The target is a cysteine methyltransferase from Eubacteriales, possibly a single domain of it: MNKEEIIEYCLTLKNTYKDCPFSDDFESVTMKHCENKKWFALLMNVNERLYLNIKTDPNYSDILRNTYDYIIPAYHMNKEHWNTIIVDEKVDKTLVKELIEQSYQLTR

The starting binder is an antibody Fv: VH: QVQLVQSGAEVKKPGASVKVSCKASGYTFTGHYLHWVRQAPGQGLEWMGRISPNTGETKYAPRLQDRVTMTRDTSTSTVYMELSSLRSEDTAVYYCARSDDEGKQYWGQGTTVTVSS VL: DVVMTQSPLSLPVTLGQPASISCKSSQSVQYSEYFIGLNWFQQRPGQSPRRLIYWATDRASGVPDRFSGSGSGTDFTLKISRVEAEDVGVYYCMQTYEVPFTFGQGTRLEIK

The two are predicted to dock like this:
């Protein structure tokens, strides 16, 4: 998957919008709920890689981190509730979409 | 390795303009804002503004915005800062700076601009 | 404009001892619970500034682990666990939350 595919999928979810959240960065993108303005996904470049931060159920987080080498404890966010997906062409697109939708529901 | 190389020192009279260049060398810069920061002799740092090298979009410090213009030339990987209607208090070292995605920040060597009659 | 206030402005330190610099902002510089537009810079004598810390707590690449940042909202601290001779210089905090970006006045660190 790439950055544009992820943004496109996020914005198919009901009542969502994207935003450039940081004043000193024009590359990072948040996807937010219109109703409460909470972030359900954050895309940013870290160490020349594309990081996708999403919220997950804490019990599921541990399984994900032990199963997939591209899912790690969240970059700079609460590591109990958030995970980072290191996004490239090798990731399971179906899994990534499922995790985005879970994050969307958890941040409602 | 990324290096930011600035144009040389300038001596100007009050009311003149100065244009300072900042060229990325060793690697083509993209994706990050380039900032201009100045430092008057013996003083702290003052942020002047920023430019996107990709789009040319700018934001300036409000107290300078009627005198400062930042531009870029993507073909030469060079950014310019022009300050008009120079005053003696504009005497400073002018720095360009940008970040990479590892949090490291690259600074130019500085350009001394002296405004005197 | 967000005013950044540093203390102390002058910091004499014995070699090998810890140092601590405070920075306070006139309003929150926090984007979210996790992301904070607060940076720390070091300027050694005669050199360009160098970023030490971003996001209030993250060390920039190549910065020694004796430097650490902490704080949130409006109150921030830079700590040096053991001051070395090369740490002499002026330290600035800078907010990157709201344009215009603003620096603190600087803290001059000297070996006594």
């Amino acid at each position: 998957m790439n950055k544009e595919e992820i943004i496109e999928y996020c914005l198919t979810l009901k009542n969502t919008y994207k935003d450039c959240p940081f004043s000193d960065d024009f590359e990072s993108v948040t996807m937010k709920h219109c109703e409460n303005k909470k972030w359900f996904a954050l895309l940013m470049n870290v160490n020349e890689r594309l990081y996708l931060n999403i919220k997950t159920d804490p019990n599921y987080s541990d399984i994900l981190r032990n199963t997939y080498d591209y899912i790690i404890p969240a970059y700079h966010m609460n590591k109990e509730h958030w995970n980072t997906i290191i996004v490239d062409e090798k990731v399971d697109k179906t899994l990534v979409k499922e995790l985005i939708e879970q994050s969307y529901q958890l941040t409602r | 390795q990324v290096q930011l190389v600035q144009s040389g020192a300038e001596v100007k009279k009050p009311g003149a303009s100065v244009k300072v260049s900042c060229k990325a060398s060793g690697y083509t810069f993209t994706g990050h804002y380039l900032h201009w920061v100045r430092q008057a002799p013996g003083q702290g740092l003052e942020w002047m503004g920023r430019i996107s090298p990709n789009t040319g979009e700018t934001k300036y410090a409000p107290r300078l915005q009627d005198r400062v213009t930042m531009t870029r030339d993507t073909s030469t990987s060079t950014v310019y800062m022009e300050l008009s209607s120079l005053r003696s208090e504009d005497t400073a070292v002018y720095y360009c700076a940008r970040s990479d995605d590892e949090g490291k920040q690259y600074w130019g060597q500085g350009t001394t601009v002296t405004v005197s009659s | 404009d967000v005013v950044m206030t540093q203390s102390p402005l002058s910091l004499p330190v014995t070699l090998g001892q810890p140092a601590s610099i405070s920075c306070k902002s006139s309003q929150s510089v926090q984007y979210s619970e996790y992301f904070i537009g607060l940076n720390w810079f070091q300027q050694r004598p005669g050199q360009s500034p160098r970023r030490l810390i971003y996001w209030a707590t993250d060390r920039a690449s190549g910065v020694p682990d004796r430097f650490s940042g902490s704080g949130s909202g409006t109150d921030f601290t830079l700590k040096i666990s053991r001051v070395e001779a090369e740490d002499v210089g002026v330290y600035y905090c800078m907010q990157t939350y709201e344009v215009p970006f603003t620096f603190g006045q600087g803290t001059r660190l000297e070996i006594k």

The site comprises target loop residues Pro21 to Ser28, Trp39, Asn47, Glu48 and Tyr75 to Asn78, together with strand residues Leu42 and Met44 to Val46. Binder residues are labelled HC (heavy chain) or LC (light chain), and unlabelled residues belong to the target. Numbering runs sequentially along each chain, following no antibody scheme.

Every verdict on binding, like every structure, is computed rather than measured. Each trial is made on and compared with the baseline, the best design so far.

Trial 1, LC Tyr31→Val in CDR-L1, is predicted to impair binding. The tyrosine lies against target Pro21 and Phe22 and hydrogen-bonds to Ser23. The variant cannot be placed reliably, but valine probably lacks the reach and polarity to do the same work.

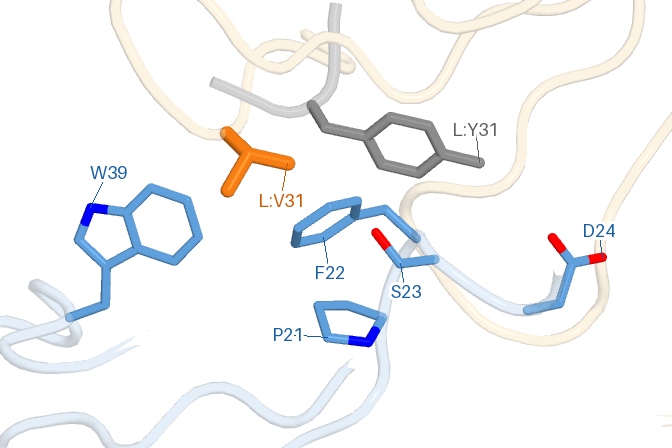
LC Tyr31→Val near Pro21, Phe22 and Ser23, with the old side chain gray, the new one orange and target residues blue. Each close-up shows one of several predicted models, with close polar atoms joined by dashes; a bond that most other predictions lack is treated as absent in the text.

In trial 2, LC Tyr34→Val/LC Tyr97→Asn ranks lower. LC Tyr34, in CDR-L1, rests on Met77 and Asn78 and bonds to His76 through its backbone, while the backbone of LC Tyr97, in CDR-L3, bonds to Ser23. With two mutations and no dependable model, the cause remains open.

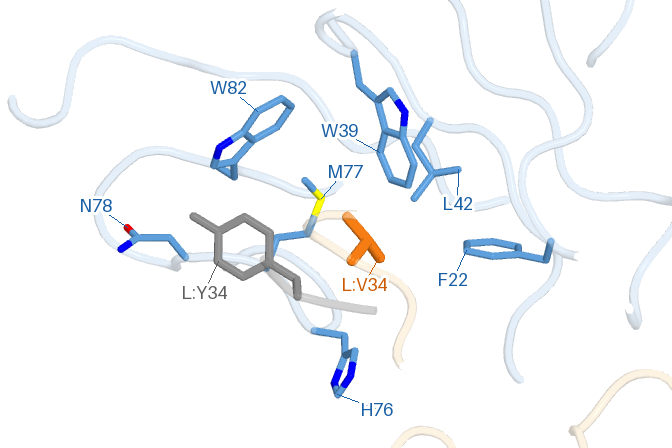
LC Tyr34→Val, laid onto the earlier pose, beside target His76, Met77 and Asn78.

Trial 3, HC Asp101→Lys in CDR-H3, leaves predicted binding about the same, so the starting design remains the baseline. The aspartate lies along Asn45 to Glu48, hydrogen-bonding to the backbones of Asn47 and Glu48. The variant's pose is uncertain, but tolerance of a charge reversal suggests that the negative charge contributes little.

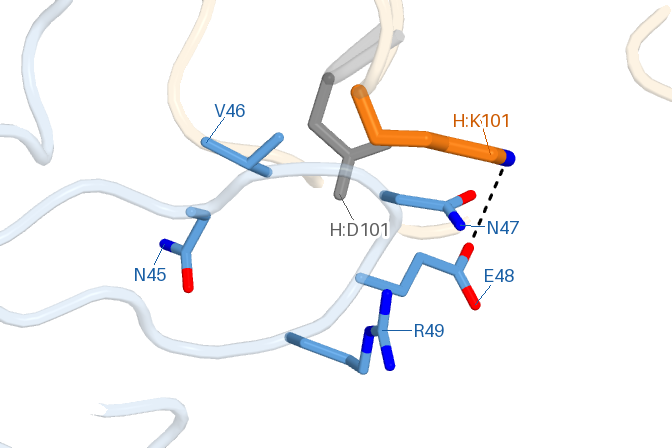
HC Asp101→Lys beside target Asn45 to Arg49.

Trial 4, HC Asp101→Leu, is predicted to stabilize the complex greatly and becomes the baseline. The leucine leaves the Asn45 to Glu48 stretch and settles against Phe22, Asp24 and Asp25. HC His35 gains a hydrogen bond to Asp24, although some contacts with Ser23, Phe26 and Asn47 lapse elsewhere. A nonpolar side chain can plausibly be buried here at less cost than either aspartate or lysine.

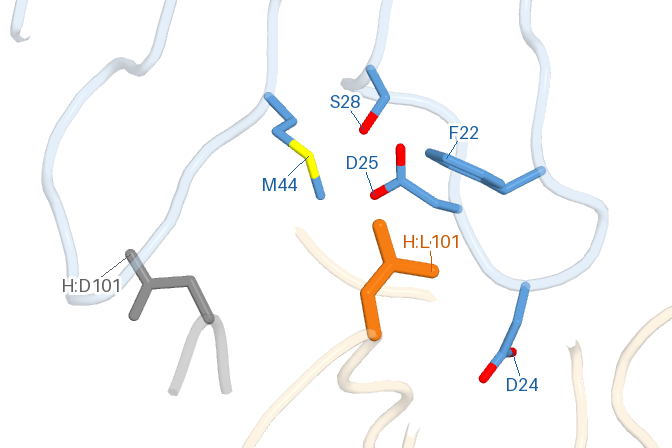
HC Asp101→Leu near target Phe22, Asp24 and Asp25, with the old binder laid onto the new pose.

HC His32→Leu/LC Phe35→Met, trial 5, is expected to reduce affinity sharply. HC His32, in CDR-H1, only grazes Phe26, whereas LC Phe35, in CDR-L1, nests among Phe22, Trp39, Leu42, Met44, His76 and Met77. Flexible methionine may fill this largely hydrophobic pocket less well than a flat ring, but no trustworthy pose emerges and either mutation could be responsible.

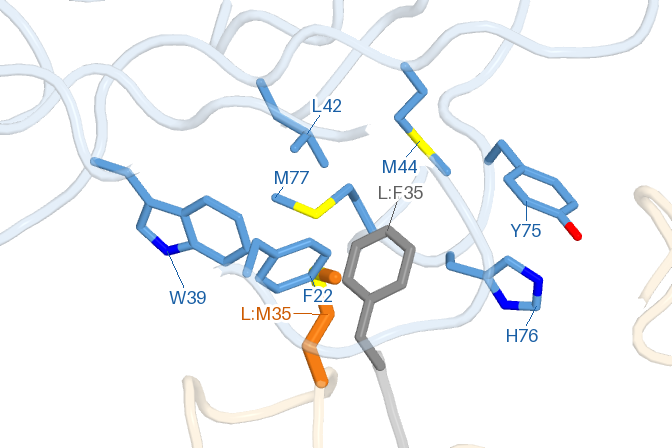
LC Phe35→Met among target Phe22, Trp39, Leu42 and Met77.

Trial 6 combines HC Tyr33→Ala/LC Phe101→Leu and is predicted to destabilize the complex. In CDR-H1, HC Tyr33 spans Asp24, Asp25 and Phe26, of which alanine reaches only Phe26. In CDR-L3, LC Phe101 covers Ser23 and Asp24, and leucine keeps only Asp24. Thinner coverage of this loop seems to outweigh a new bond from HC His32 to Glu48.

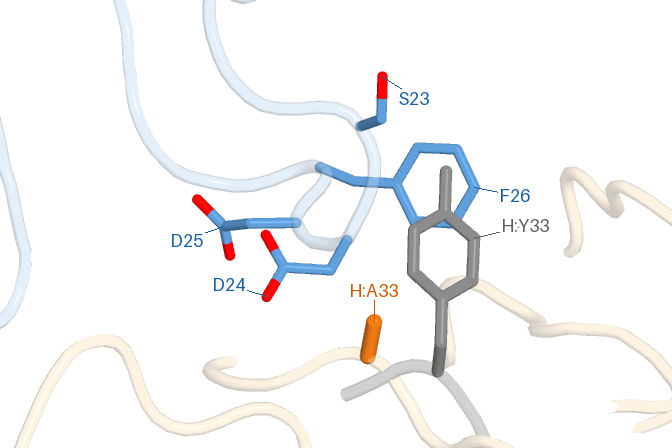
HC Tyr33→Ala beside target Ser23 to Phe26.

HC Ser99→Gln, in CDR-H3, ranks lower in trial 7. Both side chains merely brush Asp24. Elsewhere, HC Leu101 gains contact with Met44 and LC Asp58 loses its packing against His76. These shifts do not clearly explain the result.

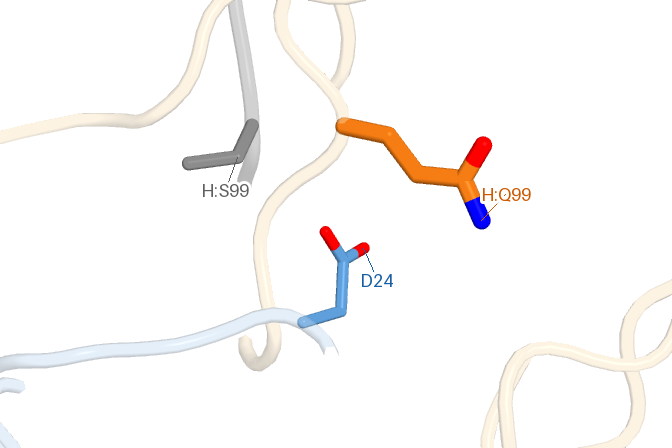
HC Ser99→Gln next to target Asp24.

Trial 8, HC Ser99→Thr/LC Tyr97→Arg, is expected to hurt binding. The threonine stays at the fringe of Asp24, and the arginine preserves the backbone bond to Ser23. HC His35 loses its hydrogen bond to Asp24, a possible cost that added CDR-H3 contacts with Met44, Asn47 and Tyr75 apparently fail to repay.

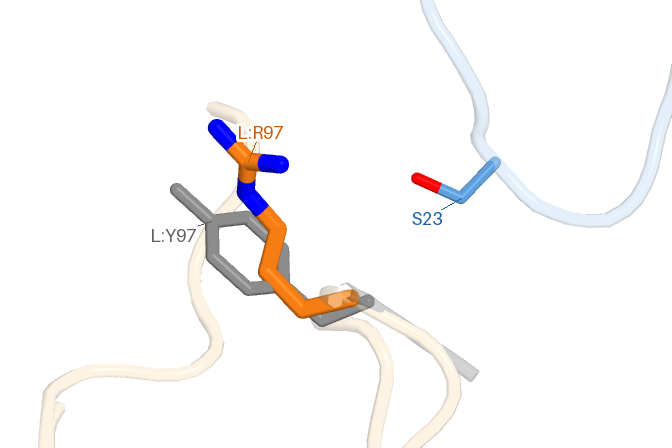
LC Tyr97→Arg next to target Ser23.

In trial 9, HC Gly31→Lys/HC Glu102→Tyr is predicted to improve binding, and both mutations enter the baseline. The CDR-H1 lysine, like the glycine, only skims Phe26 and Glu27, though its charge may suit that acidic loop. In CDR-H3, the glutamate lies against Val46 and Tyr75; the tyrosine keeps Val46 and hydrogen-bonds to the backbones of Asn45 and Asn47. Either change could supply the gain.

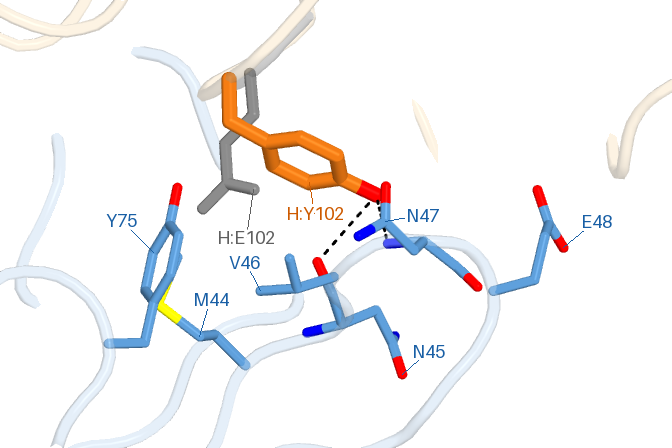
HC Glu102→Tyr near target Asn45, Val46, Asn47 and Tyr75.

Trial 10, HC Tyr102→Glu/LC Tyr34→Asp, ranks higher and is carried forward. The restored glutamate touches Val46 and bonds to Asn47. LC Asp34 retains the backbone bond to His76 and the contact with Met77 but gives up Asn78. Meanwhile HC Ser99 gains a bond to Asp24, and HC Leu101 shifts from Phe22 and Asp24 toward Met44 and Val46. Because the reversion comes paired, it does not show which residue is better at HC 102.

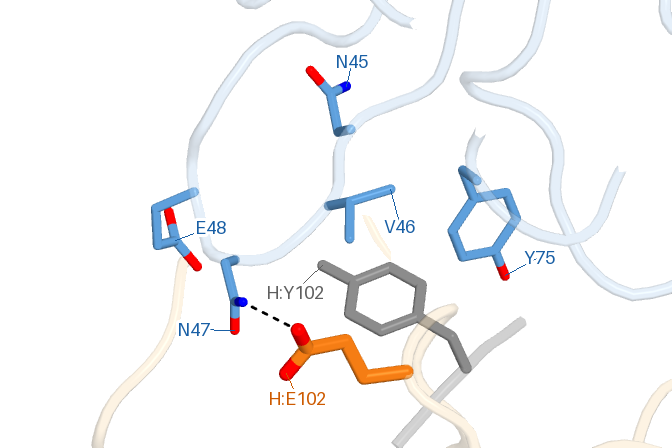
HC Tyr102→Glu near target Asn45, Val46 and Asn47.

Trial 11, HC Arg50→Asn in CDR-H2, ranks level with the baseline and is not kept. The arginine hydrogen-bonds to the backbone of Ser23, while asparagine makes no consistent contact. The bond may be worth little, as often happens when water can take a partner's place.

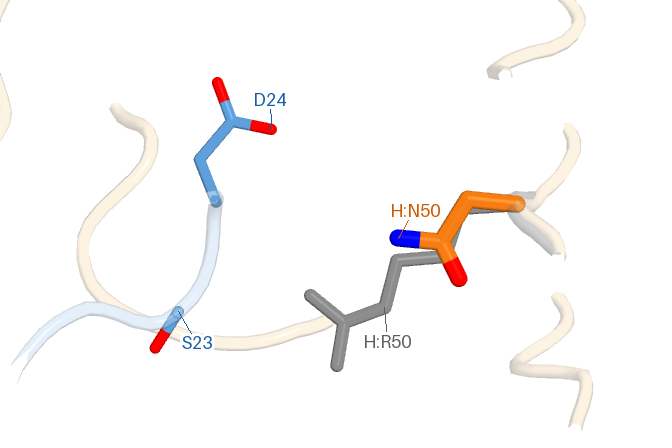
HC Arg50→Asn beside target Ser23 and Asp24.

With HC Leu101→Phe/LC Phe35→Ile, trial 12 is predicted to impair binding severely. HC Phe101 trades Met44, Val46 and a backbone bond to Tyr75 for Phe22 and Asp24. LC Ile35 keeps Phe22, Trp39 and Met77 but loses Leu42, Tyr75 and His76, and neighbouring LC Asp34 loses its bond to His76. An underfilled pocket is a reasonable explanation, though extra bulk in CDR-H3 may also matter.

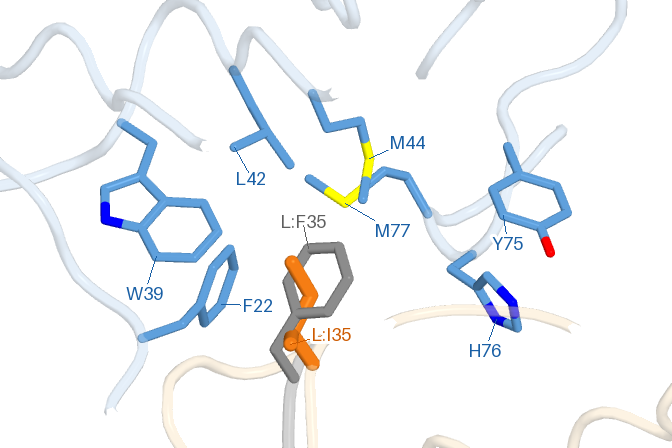
LC Phe35→Ile among target Phe22, Trp39, Leu42 and Tyr75 to Met77.

Trial 13, LC Asp34→Ile, is expected to reduce affinity. Isoleucine touches His76 and Met77 but lacks the backbone bond to His76 that both aspartate and tyrosine make. The bond from HC Ser99 to Asp24 also disappears. A β-branched side chain may disturb the local backbone, an idea consistent with the valine in trial 2.

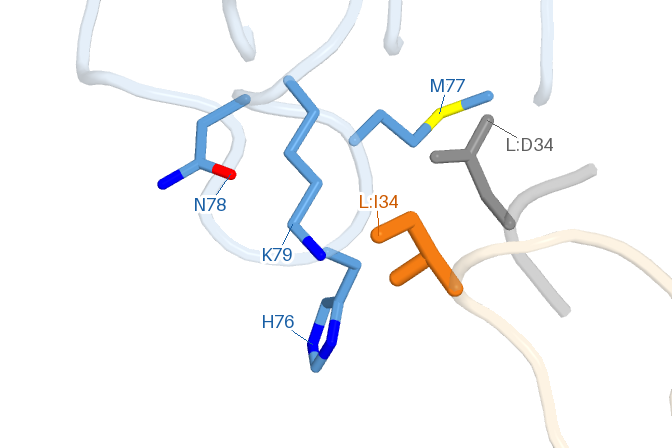
LC Asp34→Ile beside target His76 to Lys79.

HC Ser52→Asn, in CDR-H2, is expected to enhance affinity in trial 14 and joins the baseline. Serine scarcely reaches Phe26, whereas asparagine rests against it. Adjacent HC Pro53 now meets Phe26 too, and HC Thr28 gains a hydrogen bond to Glu48. The slightly longer side chain seems to close a gap beside the target's ring.

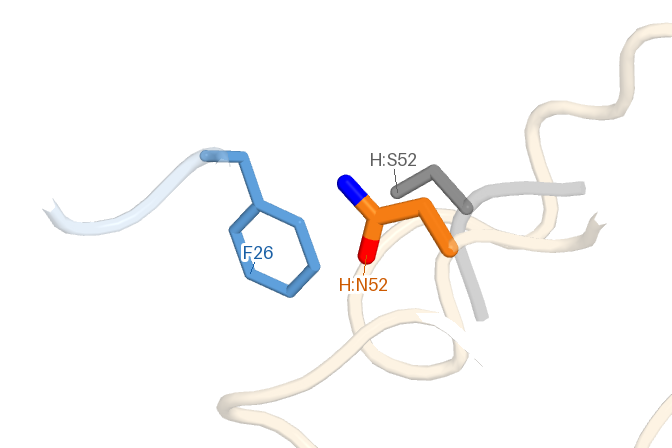
HC Ser52→Asn next to target Phe26.

Trial 15, HC His32→Leu/LC Ser32→Leu, ranks far lower. At LC 32, in CDR-L1, leucine contacts Trp39 just as serine does. At HC 32, light contacts with Asn45 and Glu48 vanish, and nearby HC Thr28 loses a bond to Glu48 while HC Lys31 leaves Glu27. Both variants carrying HC Leu32 fare badly, which casts suspicion on it without isolating its effect.

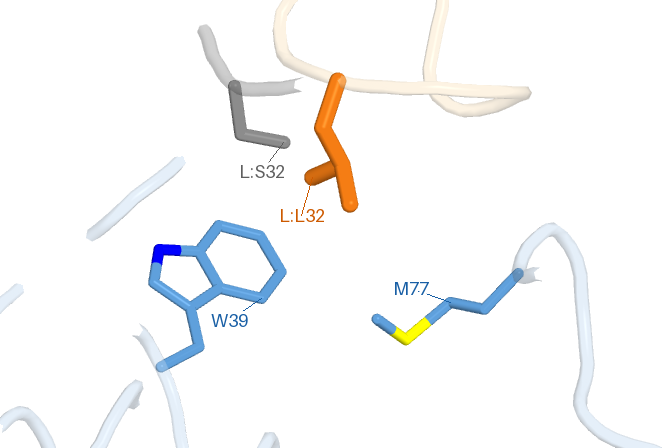
LC Ser32→Leu near target Trp39 and Met77.

In trial 16, LC Asp58→Gln/LC Phe101→His is predicted to destabilize the complex markedly. The CDR-L2 glutamine keeps the aspartate's packing and hydrogen bond with His76, but without the charge. The histidine stays on Asp24 and replaces packing against Ser23 with a hydrogen bond, while LC Tyr97 loses its backbone bond to that serine. Lost charge or a disturbed fit around Ser23 could account for the drop.

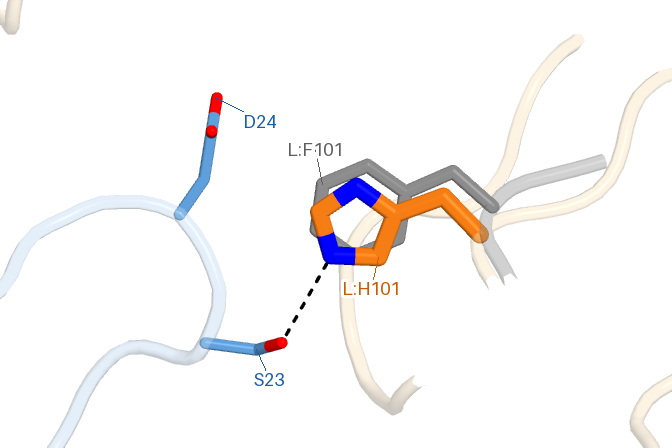
LC Phe101→His beside target Ser23 and Asp24.

Trial 17, HC Leu101→Ile/LC Trp55→Met, is expected to hurt binding greatly. The isoleucine keeps Asp25 and Met44 and gains Phe22, but loses Val46 and the backbone bond to Tyr75. LC Trp55, in CDR-L2, lies against Phe22 and His76 and bonds to Tyr75; methionine retains only His76. Both positions thus release Tyr75, which may explain part of the loss.

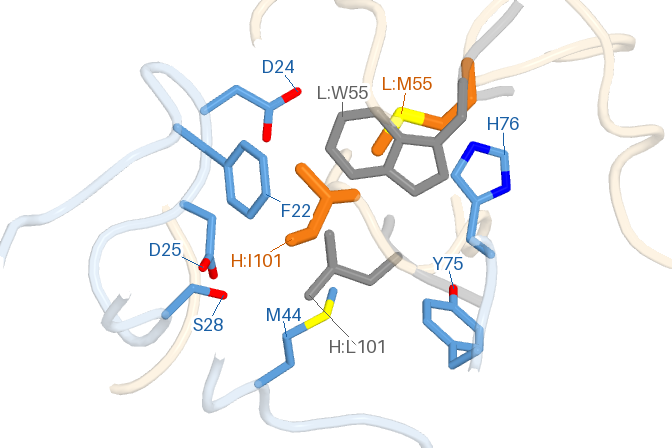
HC Leu101→Ile/LC Trp55→Met among target Phe22, Asp25, Met44, Tyr75 and His76.

HC Thr28→Tyr/HC Tyr33→Lys, both in CDR-H1, ranks far lower in trial 18. The threonine's hydrogen bonds to Glu48 give way to a glancing contact. The lysine touches Asp24 and bonds to its backbone but abandons Asp25 and Phe26. HC Lys31, HC His35 and HC Pro53 also lose contacts with this loop, suggesting that a complementary charge cannot make up for a poorer fit.

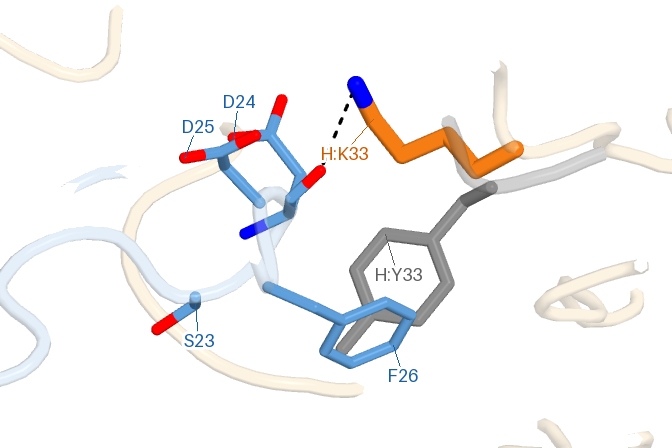
HC Tyr33→Lys beside target Asp24, Asp25 and Phe26.

The best design overall is that of trial 14, which carries HC Gly31→Lys/HC Ser52→Asn/HC Asp101→Leu/LC Tyr34→Asp and ranks far higher than the start, with a confidently modelled interface: VH: QVQLVQSGAEVKKPGASVKVSCKASGYTFTKHYLHWVRQAPGQGLEWMGRINPNTGETKYAPRLQDRVTMTRDTSTSTVYMELSSLRSEDTAVYYCARSDLEGKQYWGQGTTVTVSS VL: DVVMTQSPLSLPVTLGQPASISCKSSQSVQYSEDFIGLNWFQQRPGQSPRRLIYWATDRASGVPDRFSGSGSGTDFTLKISRVEAEDVGVYYCMQTYEVPFTFGQGTRLEIK

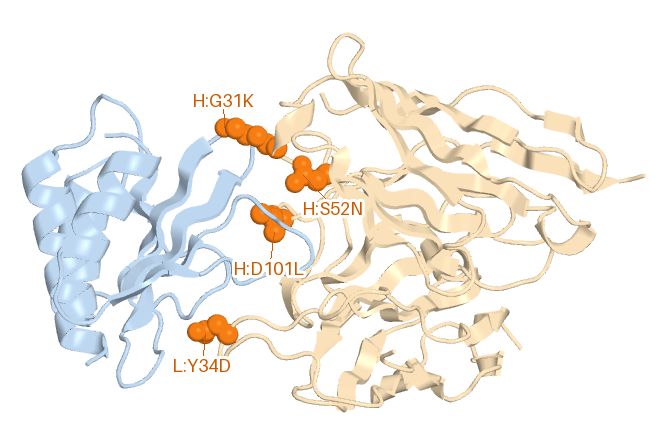
The whole final complex, with the target pale blue, the binder pale orange and side chains that differ from the start as orange spheres.

Against this target, the predictions favor a hydrophobic and aromatic core bordered by hydrogen bonds. Single mutations give the firmest guidance: leucine rather than a charged residue at HC 101, near Asp25, Met44 and Val46; asparagine at HC 52 against Phe26; tyrosine at LC 31 over Pro21 to Ser23; serine rather than glutamine at HC 99 beside Asp24; and aspartate rather than isoleucine at LC 34, preserving the backbone bond to His76.

Paired mutations suggest, less directly, keeping large rings at LC Phe35 in the pocket by Phe22 and Trp39, at LC Trp55 by Tyr75 and His76, and at HC Tyr33 and LC Phe101 along Ser23 to Phe26. They also favor retaining the polar rim of HC Thr28, HC His32, LC Ser32 and LC Asp58, whereas HC Arg50 appears replaceable. The changes to avoid are those that shrink the aromatic side chains, put leucine on that rim, or cost the hydrogen bonds to Asp24, Glu48, Tyr75 and His76.